# Side-chain swaps in a minibinder against a FimT family protein

The target was a pilus assembly FimT family protein from Dialister.

Target sequence: MGMAMAVPSLSDWQEERQLDLAAEELASAIREAETEARSETSRYGNVVARTYFFCAQDGDHVSYFTRKGTTTIRPKGSFPENIRGTGNLNLTLRKDGYAVESSKYSMYLRTKDGKYARQIVVAAYTGRVRIVRDA

Starting binder sequence: NSPAEQAQTQDEKAFIRRMYRQYRRAIEAGNGKLVDYDSPPAYYTMEELRAQARMLYRVLEEMEAAEAAQ

Structure prediction before any mutation:
Amino acid sequence: MGMAMAVPSLSDWQEERQLDLAAEELASAIREAETEARSETSRYGNVVARTYFFCAQDGDHVSYFTRKGTTTIRPKGSFPENIRGTGNLNLTLRKDGYAVESSKYSMYLRTKDGKYARQIVVAAYTGRVRIVRDA
Amino acid sequence: NSPAEQAQTQDEKAFIRRMYRQYRRAIEAGNGKLVDYDSPPAYYTMEELRAQARMLYRVLEEMEAAEAAQ
Repeated sequence: MGMAMAVPSLSDWQEERQLDLAAEELASAIREAETEARSETSRYGNVVARTYFFCAQDGDHVSYFTRKGTTTIRPKGSFPENIRGTGNLNLTLRKDGYAVESSKYSMYLRTKDGKYARQIVVAAYTGRVRIVRDA
Repeated sequence: NSPAEQAQTQDEKAFIRRMYRQYRRAIEAGNGKLVDYDSPPAYYTMEELRAQARMLYRVLEEMEAAEAAQ
């Protein structure tokens, strides 16, 4: 007999929704890092510290965090185990929010079963963050 | 710095080291694949892999220097 695959299940819909929420969370975290990069805060004089944003699969979870100079800006965030990463983001952000000196400006988040994926893209020139749905 | 902040910094450094080793392994393999656990590999040019590794190494150096100054 045809299984639930012939008719989308509620769990499939919930997984896609969960992925969309994760993608929005990641995009928001990147935008926060860009805002921090524009900040002139420095405890020791003129602001010269670079802001870094990191996101990668680390064991069973995709995790992310932001650093400015030697200081952690926010606690490390993680996604639920059913959200997987392909590629990673290692961004160096300028004071004006550009993703300067980064050589890769996107990564994918996907469901563990691979049915759904979202690409999170950071525009190198403007720093604009967008989420691209399934190809 | 508080003990919680120190632990967080060490956790972040360990994370960055794991990413650095991942890029180093991909460079040594020479096939442009950044291998993840159960995920399909991400494909990078060798230039991209080297640039990412260099950036991560610099970040680790900055963190080590800051620790030595404390």

All structures and effects described here were predicted by computation, and none was confirmed by experiment.

## 1. Position 36

The first mutant swapped D to L at position 36, a binder loop residue that only grazed target G85, T86 and G87. Predicted affinity held steady, and the parent sequence was kept. The leucine rested against target N88, apparently to little benefit.

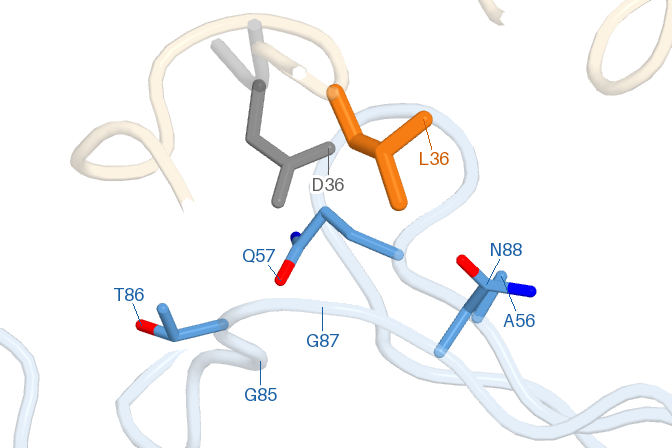
D to L at position 36, with the old side chain gray, the new one orange and target residues, including G85 to N88, blue. Here and below, any dashes link polar atoms that lie close in one sampled model; the description keeps to bonds found in a majority of the models.

## 2. Positions 23 and 44

Y to Q at position 23, in helix 1, accompanied Y to H at position 44, in the loop. Both tyrosines had hydrogen-bonded to target N88, and Y44 also touched target K104. Predicted affinity fell sharply. Q23 scarcely reached N88 and H44 made no lasting contact, suggesting a weakened hold on this target loop, though neither swap was isolated.

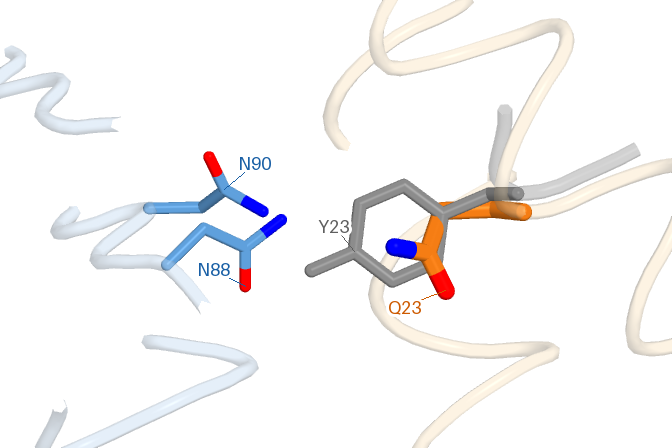
Y to Q at position 23, beside target N88 and N90.

## 3. Position 12

E to K at position 12 replaced a helix 1 glutamate that lay against target F65, hydrogen-bonded to T72 and formed a salt bridge with R67. The fall in predicted affinity was large. The binder could not be placed reliably, perhaps because target R67 repelled the lysine.

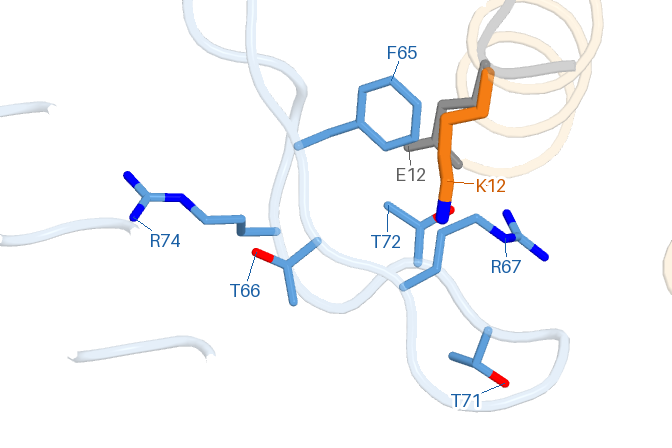
E to K at position 12, overlaid on the earlier pose near target F65, R67 and T72.

## 4. Position 44

The swap Y to D at position 44 removed the loop tyrosine that touched target K104 and bonded to the backbone of N88. Predicted affinity fell. The aspartate found no stable partner, probably being too short to span the gap that the ring and hydroxyl had bridged.

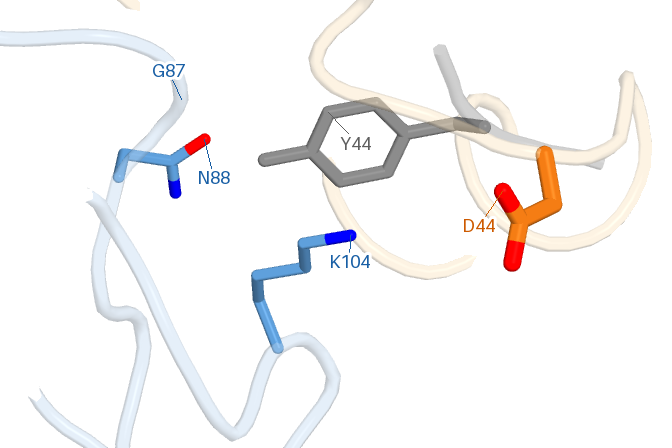
Y to D at position 44, with target G87, N88 and K104.

## 5. Position 12

E to L at position 12 put a nonpolar side chain where glutamate had met target F65, R67 and T72. Predicted affinity rose greatly, and this mutant became the parent sequence. Leucine kept only the F65 contact, while binder F15 gained contacts with target F54 and K76. Hydrophobic packing on this aromatic patch seemed worth more than the salt bridge.

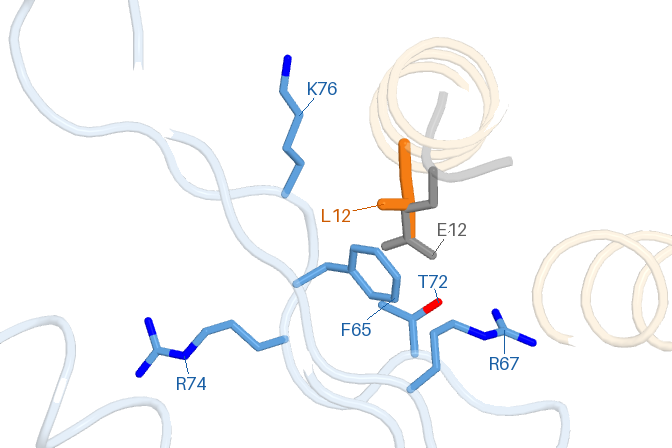
E to L at position 12, near target F65, R67 and T72.

## 6. Position 55

In helix 2, M to L at position 55 altered a residue lying against target Y52, F54 and N90. Predicted affinity was essentially unchanged, and the swap was dropped. Leucine retained only N90, but the binder shifted and its L12 reached target F54 and R67, possibly compensating.

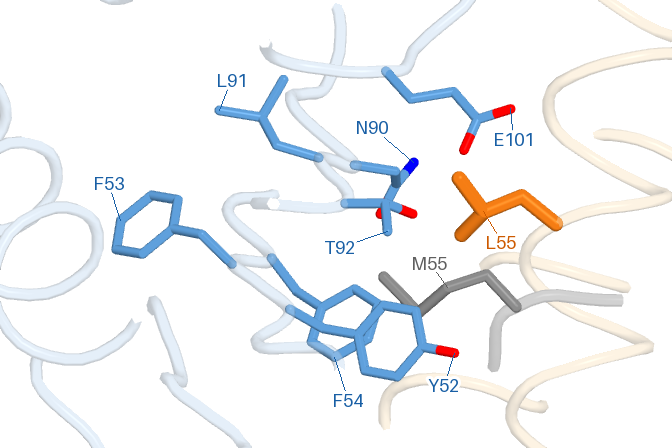
M to L at position 55, among target Y52, F54 and N90.

## 7. Position 52

Q to A at position 52 trimmed a helix 2 side chain that hydrogen-bonded to target N88 and N90. With predicted affinity about level, the parent sequence stayed. Alanine only brushed those residues. The bonds may have added little, or new packing of binder Y44 against target G87 and N88 may have offset their loss.

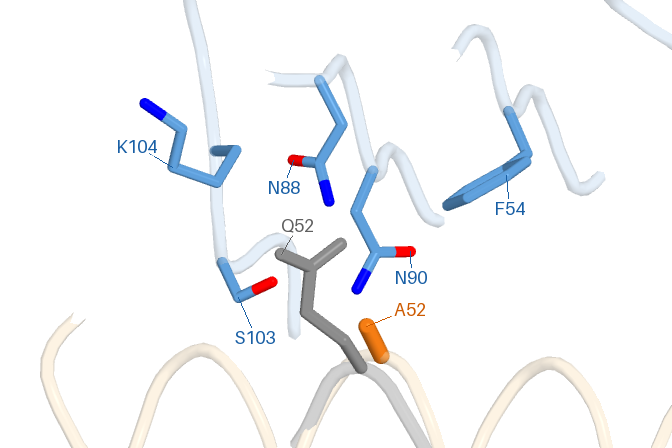
Q to A at position 52, near target N88, N90 and S103.

## 8. Positions 56 and 66

This mutant combined L to Y at position 56 with A to G at position 66, helix 2 sites touching target F54 and T70, respectively. Predicted affinity fell steeply. Y56 contacted target F54 and N90, while G66 nearly lost T70. Tyrosine may have crowded the interface, or glycine may have loosened the helix.

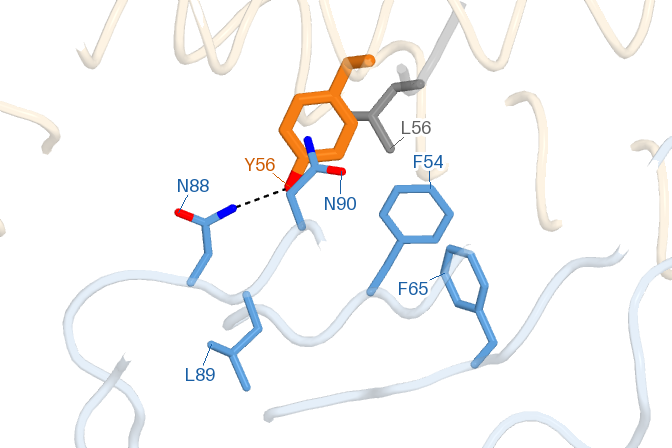
L to Y at position 56, beside target F54 and N90.

## 9. Positions 12 and 55

L to V at position 12 was paired with M to I at position 55. The leucine had touched target F65, and the methionine target Y52, F54 and N90. A fall in predicted affinity followed. Valine met target F65 and K76, while isoleucine kept Y52 and N90 but lost F54. Both are beta-branched, and either may have fitted its helical site less well.

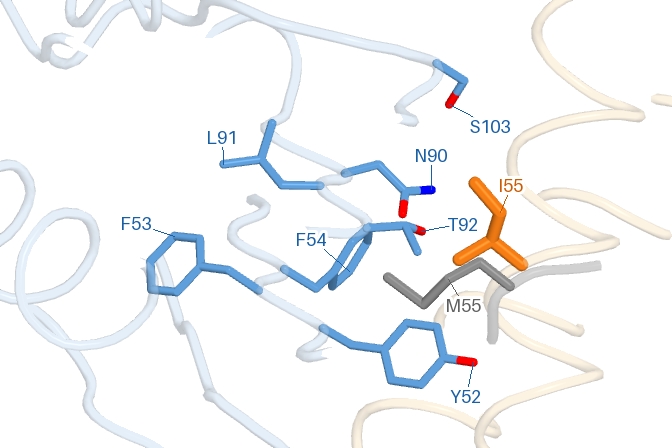
M to I at position 55, with target Y52, F54 and N90.

## 10. Position 56

L to R at position 56 changed the helix 2 leucine resting on target F54. Predicted affinity fell far below that of the parent sequence. No dependable binding arrangement emerged, plausibly because a long, charged side chain was costly to bury there.

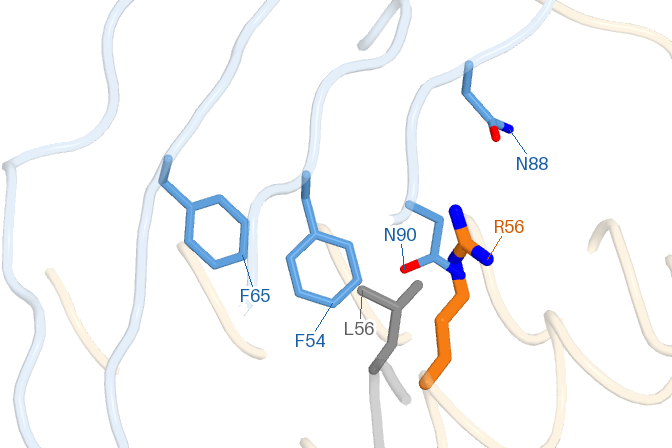
L to R at position 56, near target F54, F65 and N90.

## 11. Positions 37 and 66

Y to Q at position 37, a loop site skimming target R110, came with A to N at position 66, which touched target T70. Predicted affinity hardly moved, and neither swap was kept. Each new residue reproduced its predecessor's contact, suggesting that both sites were tolerant in this pose.

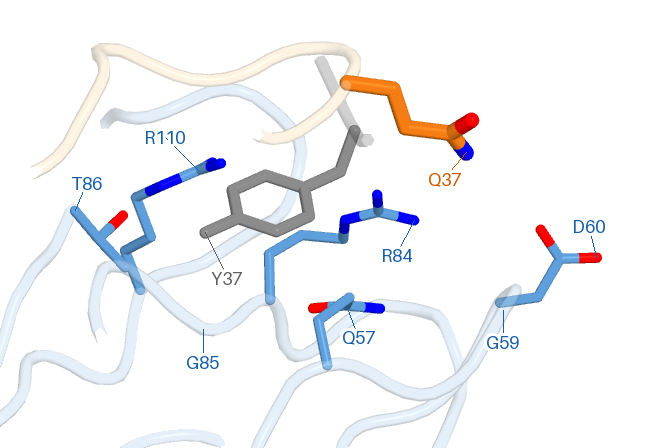
Y to Q at position 37, with target Q57, G59 and R110.

## 12. Positions 38 and 39

The loop received D to L at position 38 and S to M at position 39. The aspartate had formed a salt bridge with target R84, and the serine a hydrogen bond with target R110. Predicted affinity fell heavily. L38 had no persistent contact and M39 merely grazed target T86. Losing one or both polar links was the likely cause.

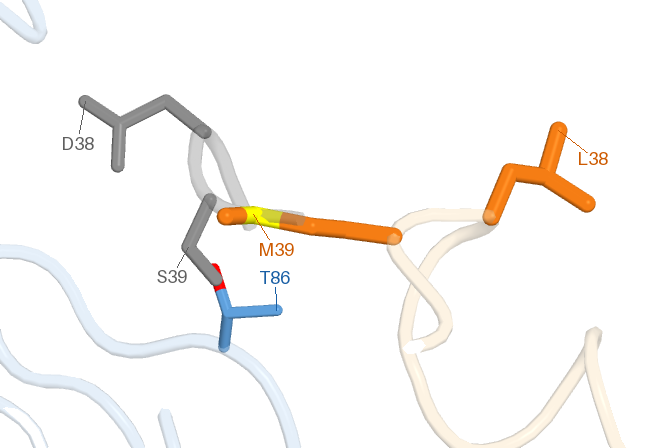
D to L at position 38 and S to M at position 39, near target T86, with the old binder overlaid on the new pose.

## 13. Positions 36 and 43

D to Q at position 36 and Y to P at position 43 changed two loop residues that lacked consistent target contacts. Predicted affinity rose, and both swaps joined L12 in the parent sequence. Q36 hydrogen-bonded to target N88 and the backbone of G87, while the backbone of P43 bonded to target K104. Either could have helped secure the loop.

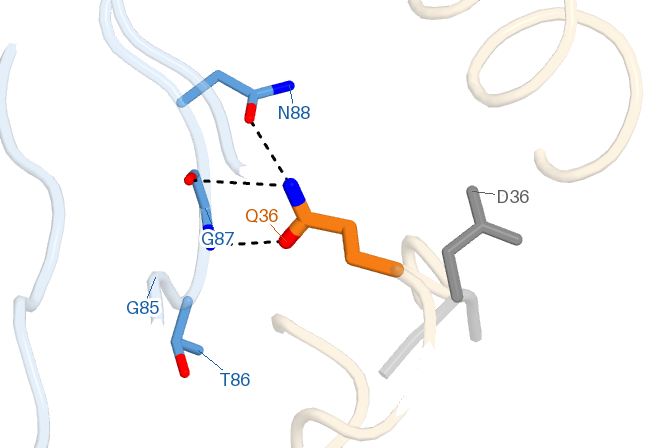
D to Q at position 36, beside target G87 and N88.

## 14. Positions 36 and 43

Q to N at position 36 shortened the amide that met target G87 and N88, while P to Y at position 43 restored tyrosine at the backbone link to target K104. Predicted affinity stayed about the same, so the parent sequence stood. N36 still bonded to N88, and Y43 kept the backbone bond. Proline thus seemed dispensable, pointing to the amide at position 36 as the likelier source of the preceding gain.

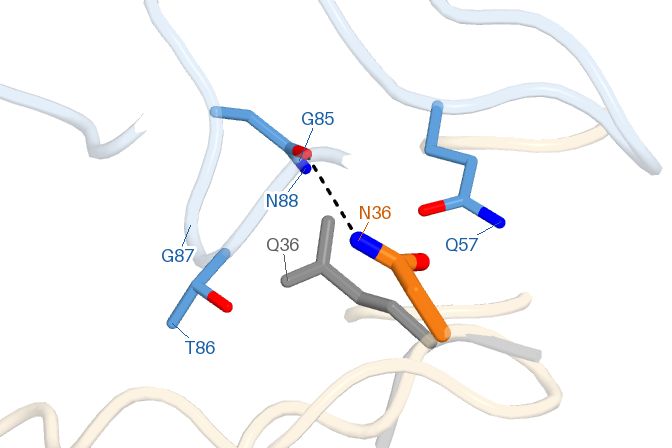
Q to N at position 36, with target G87 and N88.

## 15. Position 23

Y to E at position 23 replaced the helix 1 tyrosine bonded to target N88. Predicted affinity fell by a wide margin. Glutamate preserved that bond, but binder Y37 lost hydrogen bonds to target D58 and G59, and binder D38 lost its bond to target Q57. Exchanging the ring for a charge may have unsettled the binder's loop.

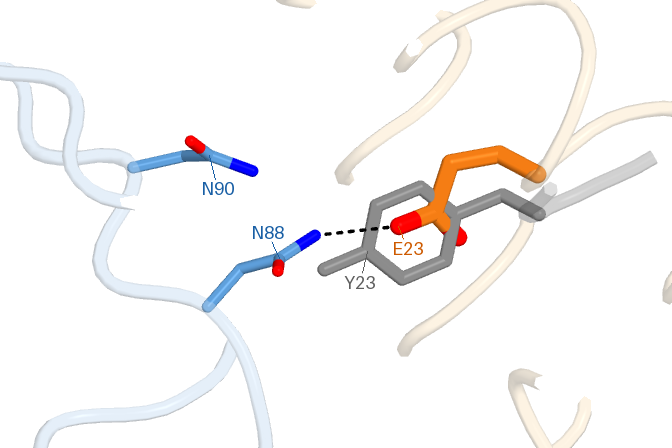
Y to E at position 23, near target N88 and N90.

## 16. Positions 37 and 44

Y to K at position 37 was combined with Y to Q at position 44. In this parent sequence, Y37 lay along target Q57, D58 and G59, while Y44 engaged target G87, N88 and K104. A large fall in predicted affinity resulted. The binder's placement became uncertain, possibly because each loop tyrosine had supplied both packing and hydrogen bonding, but their shares could not be separated.

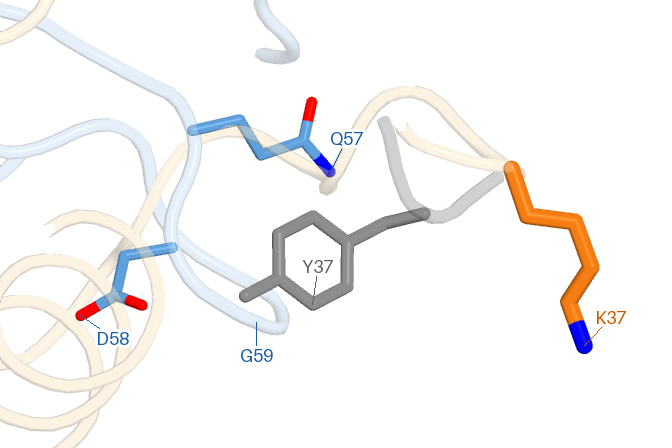
Y to K at position 37, overlaid on the earlier pose beside target Q57, D58 and G59.

## 17. Positions 12 and 34

L to W at position 12 enlarged the residue nestled against target F54, F65 and R67, and L to T at position 34 changed a loop residue just reaching target N88. Predicted affinity fell sharply. No trustworthy pose was found. Tryptophan may have been too bulky, although an effect of threonine on the loop could not be excluded.

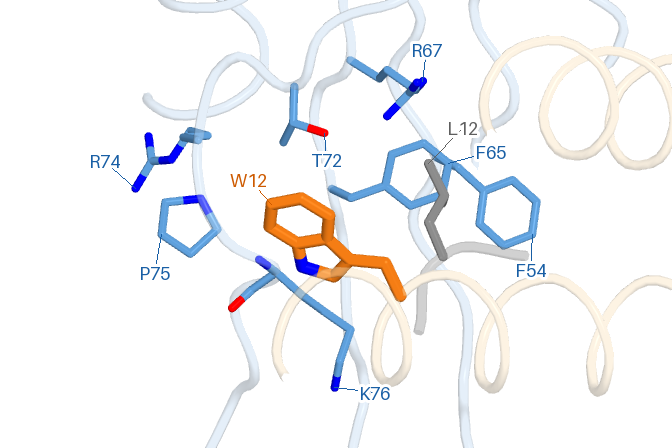
L to W at position 12, among target F54, F65 and R67.

## What the predictions favored

The best design was mutant 13, whose predicted affinity stood far above that of the start, with a confidently modelled interface. It carried E to L at position 12, D to Q at position 36 and Y to P at position 43.

Final binder sequence: NSPAEQAQTQDLKAFIRRMYRQYRRAIEAGNGKLVQYDSPPAPYTMEELRAQARMLYRVLEEMEAAEAAQ

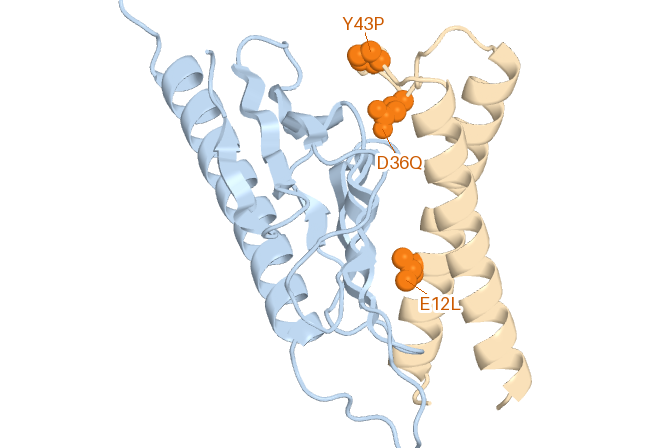
The final complex, with the target pale blue, the binder pale orange and side chains differing from the start as orange spheres.

The predictions favored a nonpolar helical face over target Y52, F54 and F65. Leucine was the best residue tried at binder positions 12 and 56, and methionine or leucine served at 55. Binder F15, I16, M19 and V59 completed that face but were never varied.

Alongside it, the favored binder offered polar partners: a neutral amide at position 36 for target N88, tyrosines at 23 and 44 for the same target loop, and D38 and S39 for target Q57, R84 and G85. Binder Y37 joined this network in the final pose, while positions 43 and 52 appeared more tolerant.

The predictions argued against positive charge at binder positions 12 and 56, and against acidic replacements for Y23 and Y44. Less certainly, since the swaps came in pairs, they disfavored large aromatic residues at 12 and 56 and nonpolar residues at 38 and 39.